Mutating a minibinder against a Halomicrobium thioredoxin family protein

The site on this thioredoxin family protein from Halomicrobium poses a problem of mixed chemistry. Its loops present a tryptophan and small aliphatic side chains alongside an aspartate and an arginine, while an adjoining helix offers mostly amides. A binder has to cover the nonpolar surface without stranding the polar groups, which give up water when they are buried. Every structure and every statement about binding here comes from computation, and none from experiment.

The target sequence is: MSVTLKDFYADWCGPCKTQDPILEELEEDWPDVDFEKVDVDEEQDVANEYQVRSLPTLVVENDDGVVERFVGVTQRDDLEEALQTAEA

The starting design, a helical minibinder of 92 residues, is: GNLKRLIELIEELSQDNAVDTYDETLALAEKAKADRAGDAELQRLANDFENNYFLYYGYVTALPKPDEAVVKKKFDDAKESGEAFKKYLLAN

Co-folded model of the target and the binder:
């Protein structure tokens, strides 16, 4: 099962800066997950497709689709639970 | 009701009030989408408006403040898409 964590962000998003180190540490422990950053200013079609209306928004998905969606700064434990679900 | 309030918010949308009315406007747009889930044109118009308003909201509340011309362009996009959405709501 291919697992992606999409991180919807923007340079103007203060809380996104709080989220970044959490994702950087998580990525070290989950090397088989694709951590994709989506700049909502540059990839507006993708942001609209996922109906992103607040930042940060994190989407965990696999080959079957979206597993879980998080709005706002999200702690490691919640993200890890979603990643484990997406791999199962 | 909710439709009348949404139309009013879109009509009155301005750079002076947009930050204060953002949450209510998006909530009402989402209600319109939910009430008419089978109306693909309504979905498209609401999504376009919501996306443009979201980007404007982000730019106008950003620190450091972005260039005023960029912020104005984002507002104009939100207003234009809002007017298209309103026109559809009034006609349908």

In the starting model, binder helix 3 makes most of the contacts. Its F54 lies against the target's W12, V40 and the loop from V52 to L55. Binder L55 meets target V40 and Q44, binder Y59 meets target W12 and D41, and binder N51 rests on target N48. The target's R53 is engaged by binder N47 and E50, and by Y22 and L26 from helix 2. Each variant is built on the best design so far, called the incumbent, and compared with it. Mutations always refer to the binder.

It would seem that E50->K leaves predicted affinity for the target far lower. In the incumbent, E50 on helix 3 lies along the target's R53 and forms a salt bridge with it, whereas the variant cannot be placed on the target with confidence. Lysine keeps a long side chain but reverses the charge, so the likely cause is that an attraction has become a repulsion. The starting design remains the incumbent.

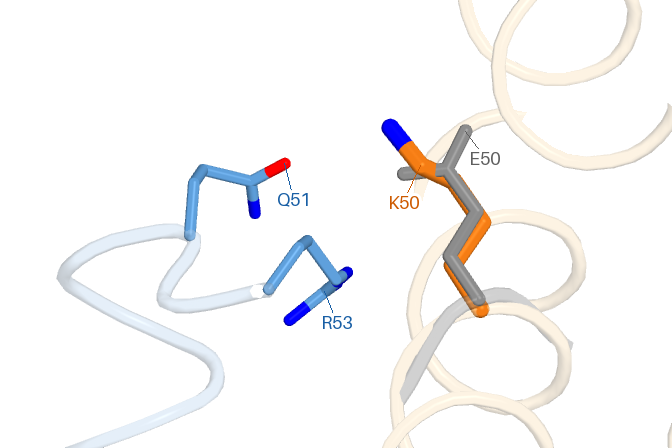
E50->K is shown near target Q51 and R53, with the old side chain in gray, the new one in orange and target residues in blue. These views use one predicted model apiece and draw its polar contacts as dashes; the text goes by what most predictions agree on, which may be fewer bonds.

The G58->H/Y59->M variant shows much poorer predicted binding. Both positions are on helix 3, where G58 only grazes the target's W12 and Y59 rests on W12 and D41, hydrogen bonding to the latter. The variant has no reliable docked model. Methionine cannot replace the tyrosine hydroxyl, and histidine adds a ring where there may be little room, but either could be responsible. Neither is kept.

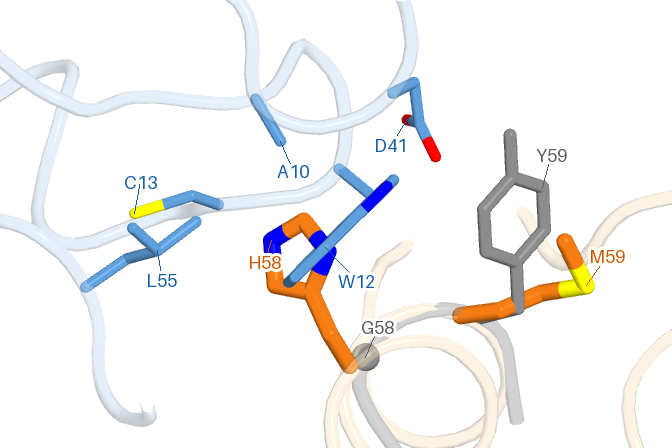
G58->H/Y59->M is laid onto the earlier design's pose, near target W12, C13 and D41.

For L55->T, computed affinity falls far below the incumbent's. This helix 3 leucine covers the target's V40 and Q44, and with threonine the binding geometry becomes uncertain. Threonine is shorter, more polar and less comfortable in a helix, so it probably fails to fill the space over the valine. Leucine stays.

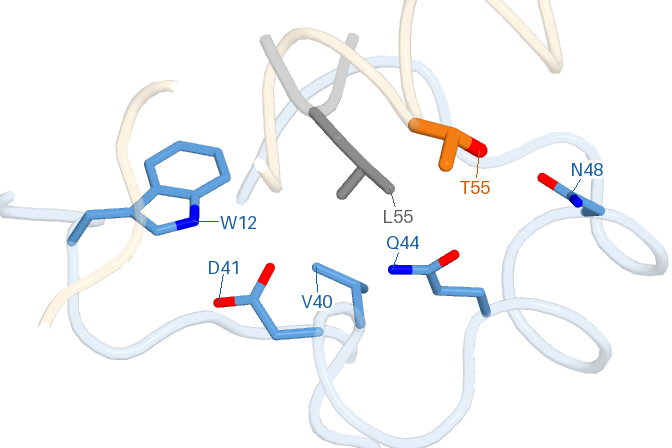
L55->T is shown with target V40, D41 and Q44.

The predicted effect of N47->S on binding, judged against the incumbent, is neutral. Position 47 on helix 3 makes a backbone hydrogen bond to the target's R53, and serine preserves it, as one might expect of a bond that does not use the binder's side chain. Binder K33 also comes close to the like charge of R53, without an evident net cost. The incumbent is unchanged.

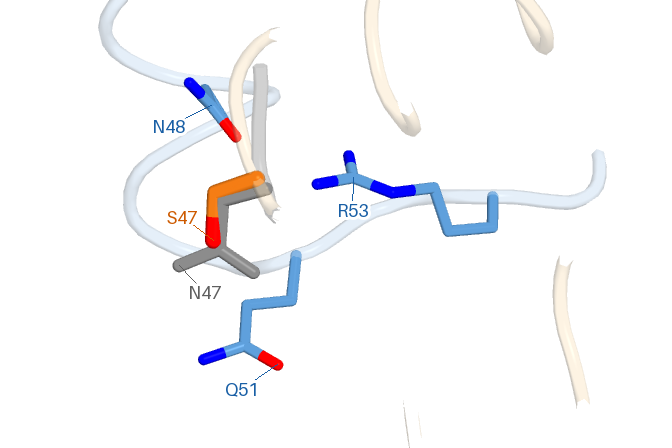
N47->S is shown with target N48, Q51 and R53.

In this binder, Y22->D/G58->Y sharply reduces predicted binding. Y22 reaches from helix 2 to hydrogen bond with the backbone of the target's R53, while G58 sits at the edge of target W12. No trustworthy complex emerges for the variant. Aspartate is probably too short to replace the tyrosine, and a ring at 58 may crowd the tryptophan, although the pair does not separate these effects. Both are discarded.

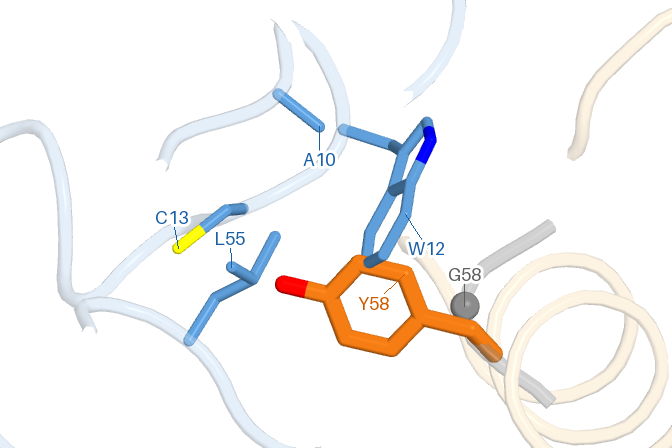
G58->Y is laid onto the earlier design's pose, near target A10, W12 and C13.

F54->Y appears to leave computed affinity far lower. The phenylalanine, in the middle of helix 3, nestles among the target's W12, V40, V52, R53, S54 and L55. Adding just a hydroxyl is enough to make the placement of the binder unreliable. This suggests a snug, largely nonpolar pocket with no room or partner for an oxygen at the ring tip. Phenylalanine is retained.

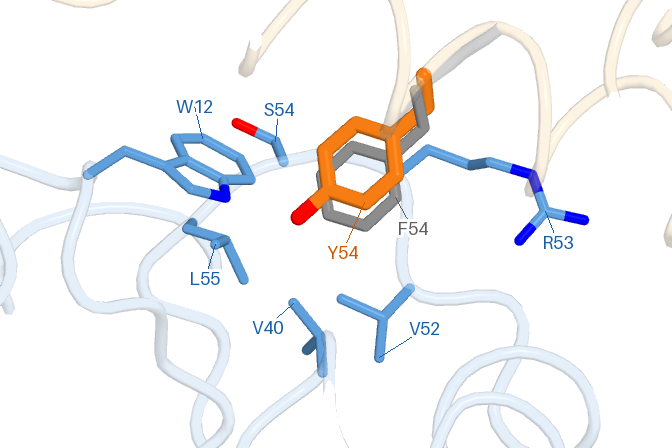
F54->Y is shown among target W12, V40 and V52 through L55.

The Y22->F/F54->G variant is predicted to bind much more poorly. The first mutation removes the hydroxyl that can bond to the backbone of target R53, and the second removes the whole side chain from the pocket. The complex is too uncertain to yield new contacts. An empty pocket seems the greater loss, given the sensitivity of position 54, but the two are not tested apart. The incumbent stands.

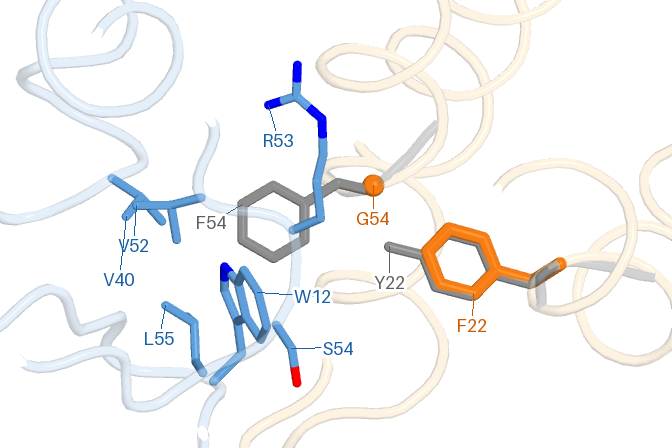
Y22->F/F54->G is laid onto the earlier design's pose, near target W12, V40, R53 and L55.

With K74->Y, modelled affinity is lower than the incumbent's. K74 on helix 4 only brushes the target's D41 and Q44, while the tyrosine forms a hydrogen bond to D41. A new hydrogen bond is therefore no guarantee of a gain. One plausible reading is that a positive charge near the aspartate is worth more than a neutral donor. Lysine stays.

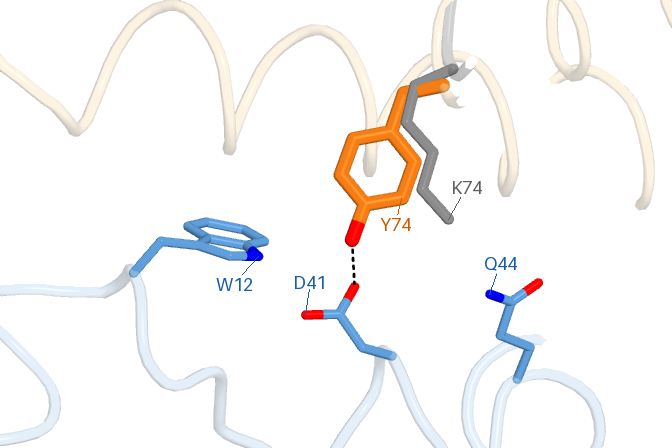
K74->Y is shown with target W12, D41 and Q44.

The computed effect of F54->E/K74->R on binding is a large reduction. The ring in the pocket becomes a carboxylate, the lysine near target D41 becomes another cation, and no dependable binding mode is found. Burying a charge among nonpolar groups is costly, so the glutamate is the likelier culprit, even with target R53 nearby. Neither mutation is carried forward.

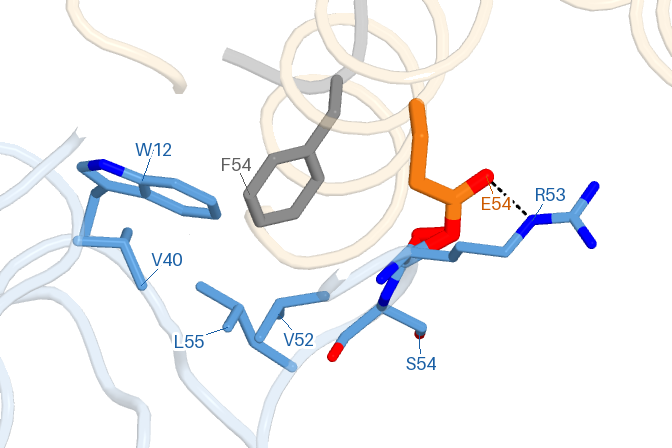
F54->E is shown among target W12, V40 and V52 through L55.

L55->A greatly reduces predicted binding. The leucine's contacts with target V40 and Q44 give way to a complex that cannot be modelled confidently. Alanine is nonpolar and favors helices, so this result, together with that for threonine, points to lost side-chain reach as the common problem. Leucine is again retained.

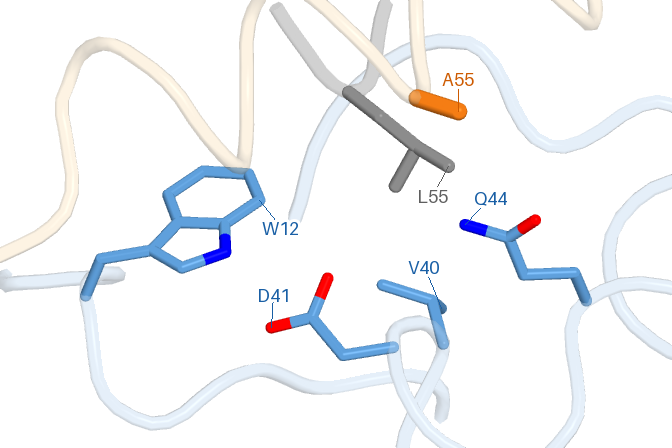
L55->A is shown with target W12, V40, D41 and Q44.

It would seem that N51->F leaves predicted affinity far higher. The asparagine on helix 3 touches only the target's N48, whereas phenylalanine spreads across Q44, A47 and N48 on the target helix. Binder L55 loses its contact with Q44 in the process. A flat ring can cover an alanine methyl group and the carbon portions of amide side chains, so this polar-looking surface probably offers useful nonpolar packing. The variant becomes the incumbent.

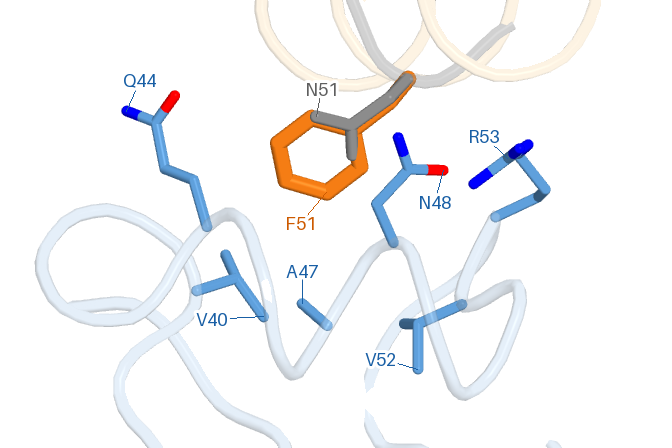
N51->F is shown with target Q44, A47 and N48.

The L26->M/K74->R variant shows essentially unchanged predicted binding. On helix 2, L26 leans on the target's R53, which methionine hardly reaches. K74 forms a salt bridge with target D41 in the new incumbent, and arginine keeps it. Elsewhere, binder L55 regains target Q44 and binder A62 and L63 meet target W12, while binder Y59 loses its packing and hydrogen bond with D41. These shifts may offset one another. The incumbent keeps its place.

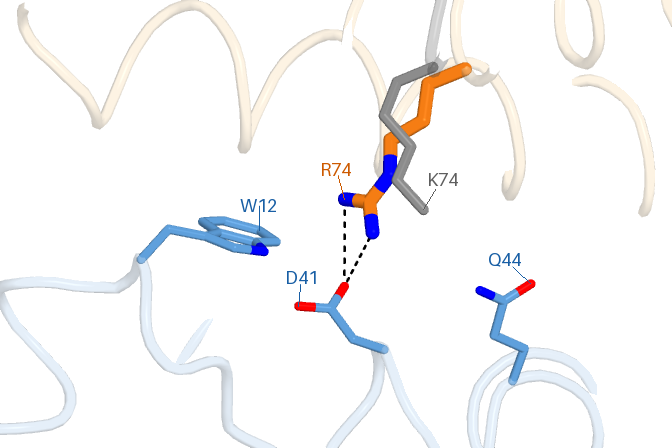
K74->R is shown with target W12, D41 and Q44.

For E30->K/N47->L, expected affinity is far below the incumbent's. E30 on helix 2 is in faint contact with the target's Q51, and lysine has no steady partner. L47 keeps the backbone hydrogen bond to target R53 and adds packing on Q51, while binder F51 also reaches R53. These contacts do not explain the drop. The charge reversal near the arginine may be unfavorable, or leucine may suit this polar edge poorly. Both are dropped.

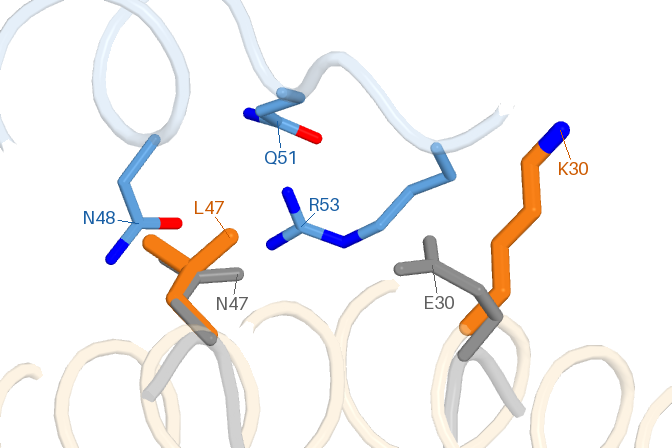
E30->K/N47->L is shown with target N48, Q51 and R53.

The predicted effect of D48->N/V71->A on binding is an improvement. Binder position 48 on helix 3 hydrogen bonds to the target's N48 as either aspartate or asparagine, and position 71 on helix 4 has no steady target contact in either form. The differences appear elsewhere. Binder L55 gains packing on target V40 and Q44, and binder A62 on target W12, while F54 loses W12 and Y59 loses its hold on D41. Helix 3 may be settling a little differently, but this comparison cannot credit either mutation alone. Both enter the new incumbent.

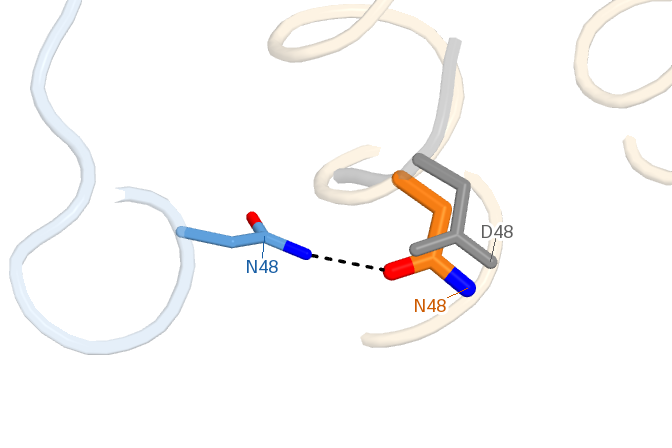
D48->N is shown with target N48.

In this binder, N48->H/F51->V strongly reduces predicted binding. Histidine touches the target's N48 without the former hydrogen bond. Valine meets target A47, N48 and Q51 but no longer reaches Q44. Binder N47 loses its backbone bond to target R53 and binder F54 loses target V52, and new contacts, including a salt bridge from binder E30 to R53, do not make up the difference. A smaller side chain at 51 may let the interface slip, though histidine could contribute too. The incumbent is retained.

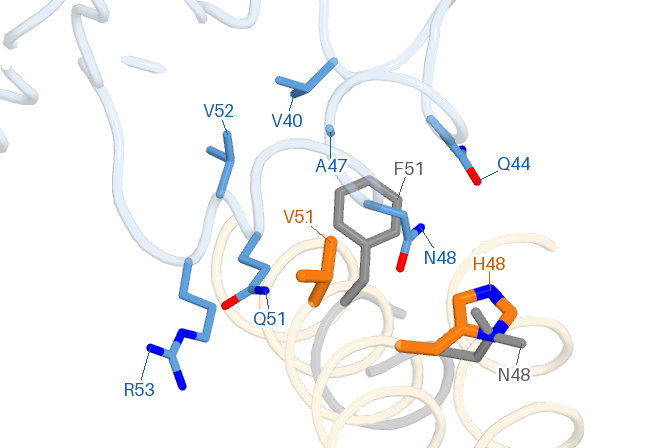
N48->H/F51->V is shown with target Q44, A47, N48 and Q51.

L55->F/A62->S appears to leave modelled affinity far lower. Phenylalanine keeps the leucine's contacts with target V40 and Q44 and extends to W12 and D41. Serine, farther along helix 3, touches target W12 as alanine does. Wider contact is not necessarily a better fit: the ring may crowd the aspartate, or the serine hydroxyl may be poorly solvated against the tryptophan. Neither mutation is adopted.

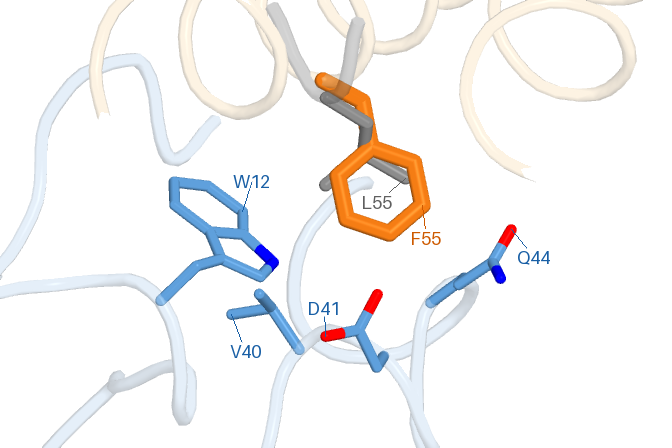
L55->F is shown with target W12, V40, D41 and Q44.

The F51->L/G58->M variant shows much poorer computed binding. Leucine touches the same target residues as phenylalanine, namely Q44, A47 and N48. Methionine presses on the target's W12 and L55, where glycine only skims W12, and binder F54 loses target V52 while binder A62 loses W12. The added bulk may wedge helix 3 away, consistent with the other variants that enlarge position 58, but the loss of the ring at 51 could also matter. The incumbent stands.

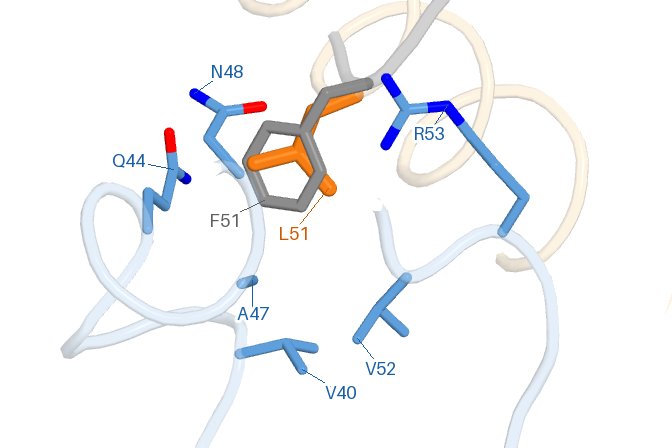
F51->L is shown with target Q44, A47 and N48.

With K4->M/K31->E, predicted affinity is similar to the incumbent's. Position 4 on helix 1 and position 31 on helix 2 have no steady contact with the target before or after mutation. The binder becomes more negative, but apparently too far from the interface to matter. The mutations are not kept.

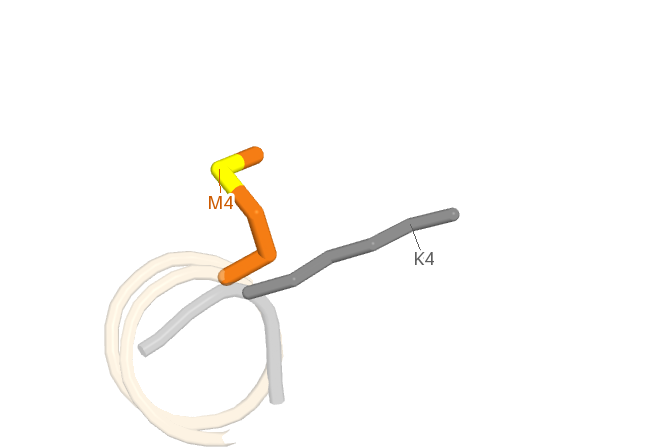
K4->M is shown, with no target residue close enough to be drawn.

The computed effect of N48->D on binding is neutral. This restores the starting aspartate while keeping A71, and the hydrogen bond to the target's N48 persists. Either side chain can accept a hydrogen bond from an amide, which may explain the tolerance. The result hints that the earlier paired gain owes more to V71->A than to D48->N, although no direct contact accounts for that. The incumbent keeps its asparagine.

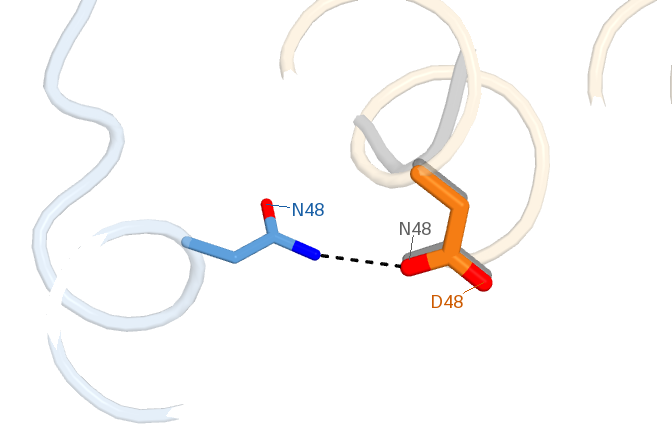
N48->D is shown with target N48.

The best design overall carries D48->N/N51->F/V71->A. It is predicted to bind far better than the starting design, and its interface is modelled with confidence.

Its sequence is: GNLKRLIELIEELSQDNAVDTYDETLALAEKAKADRAGDAELQRLANNFEFNYFLYYGYVTALPKPDEAVAKKKFDDAKESGEAFKKYLLAN

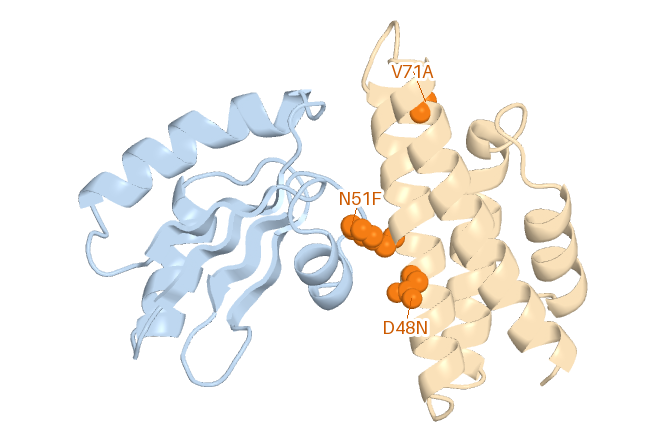
The whole final complex is shown with the target in pale blue, the binder in pale orange and the side chains that differ from the start as orange spheres.

Against this target, the predictions favor a helix with a closely fitted nonpolar face. Binder position 54 wants phenylalanine against the target's V52 to L55 loop, position 55 wants leucine over target V40 and Q44, and position 51 does best with phenylalanine across target Q44, A47 and N48. Binder Y59, A62 and L63 cover the target's W12, with glycine at 58 beside it. Around this core, the models favor complementary charges: glutamate at 50 for target R53, and lysine or probably arginine at 74 for target D41. Position 48 can be asparagine or aspartate for its bond to target N48, and position 47 can be asparagine or serine while its backbone binds target R53.

The predictions disfavor a positive charge at 50, a hydroxyl on the ring at 54, a shorter side chain at 55 and tyrosine at 74. On the less certain evidence of paired mutations, they also disfavor a charge or a cavity at 54, smaller aliphatic residues at 51, a ring at 55 and bulk at 58. In these models, shape and charge that suit the site count for more than simply touching more of the target.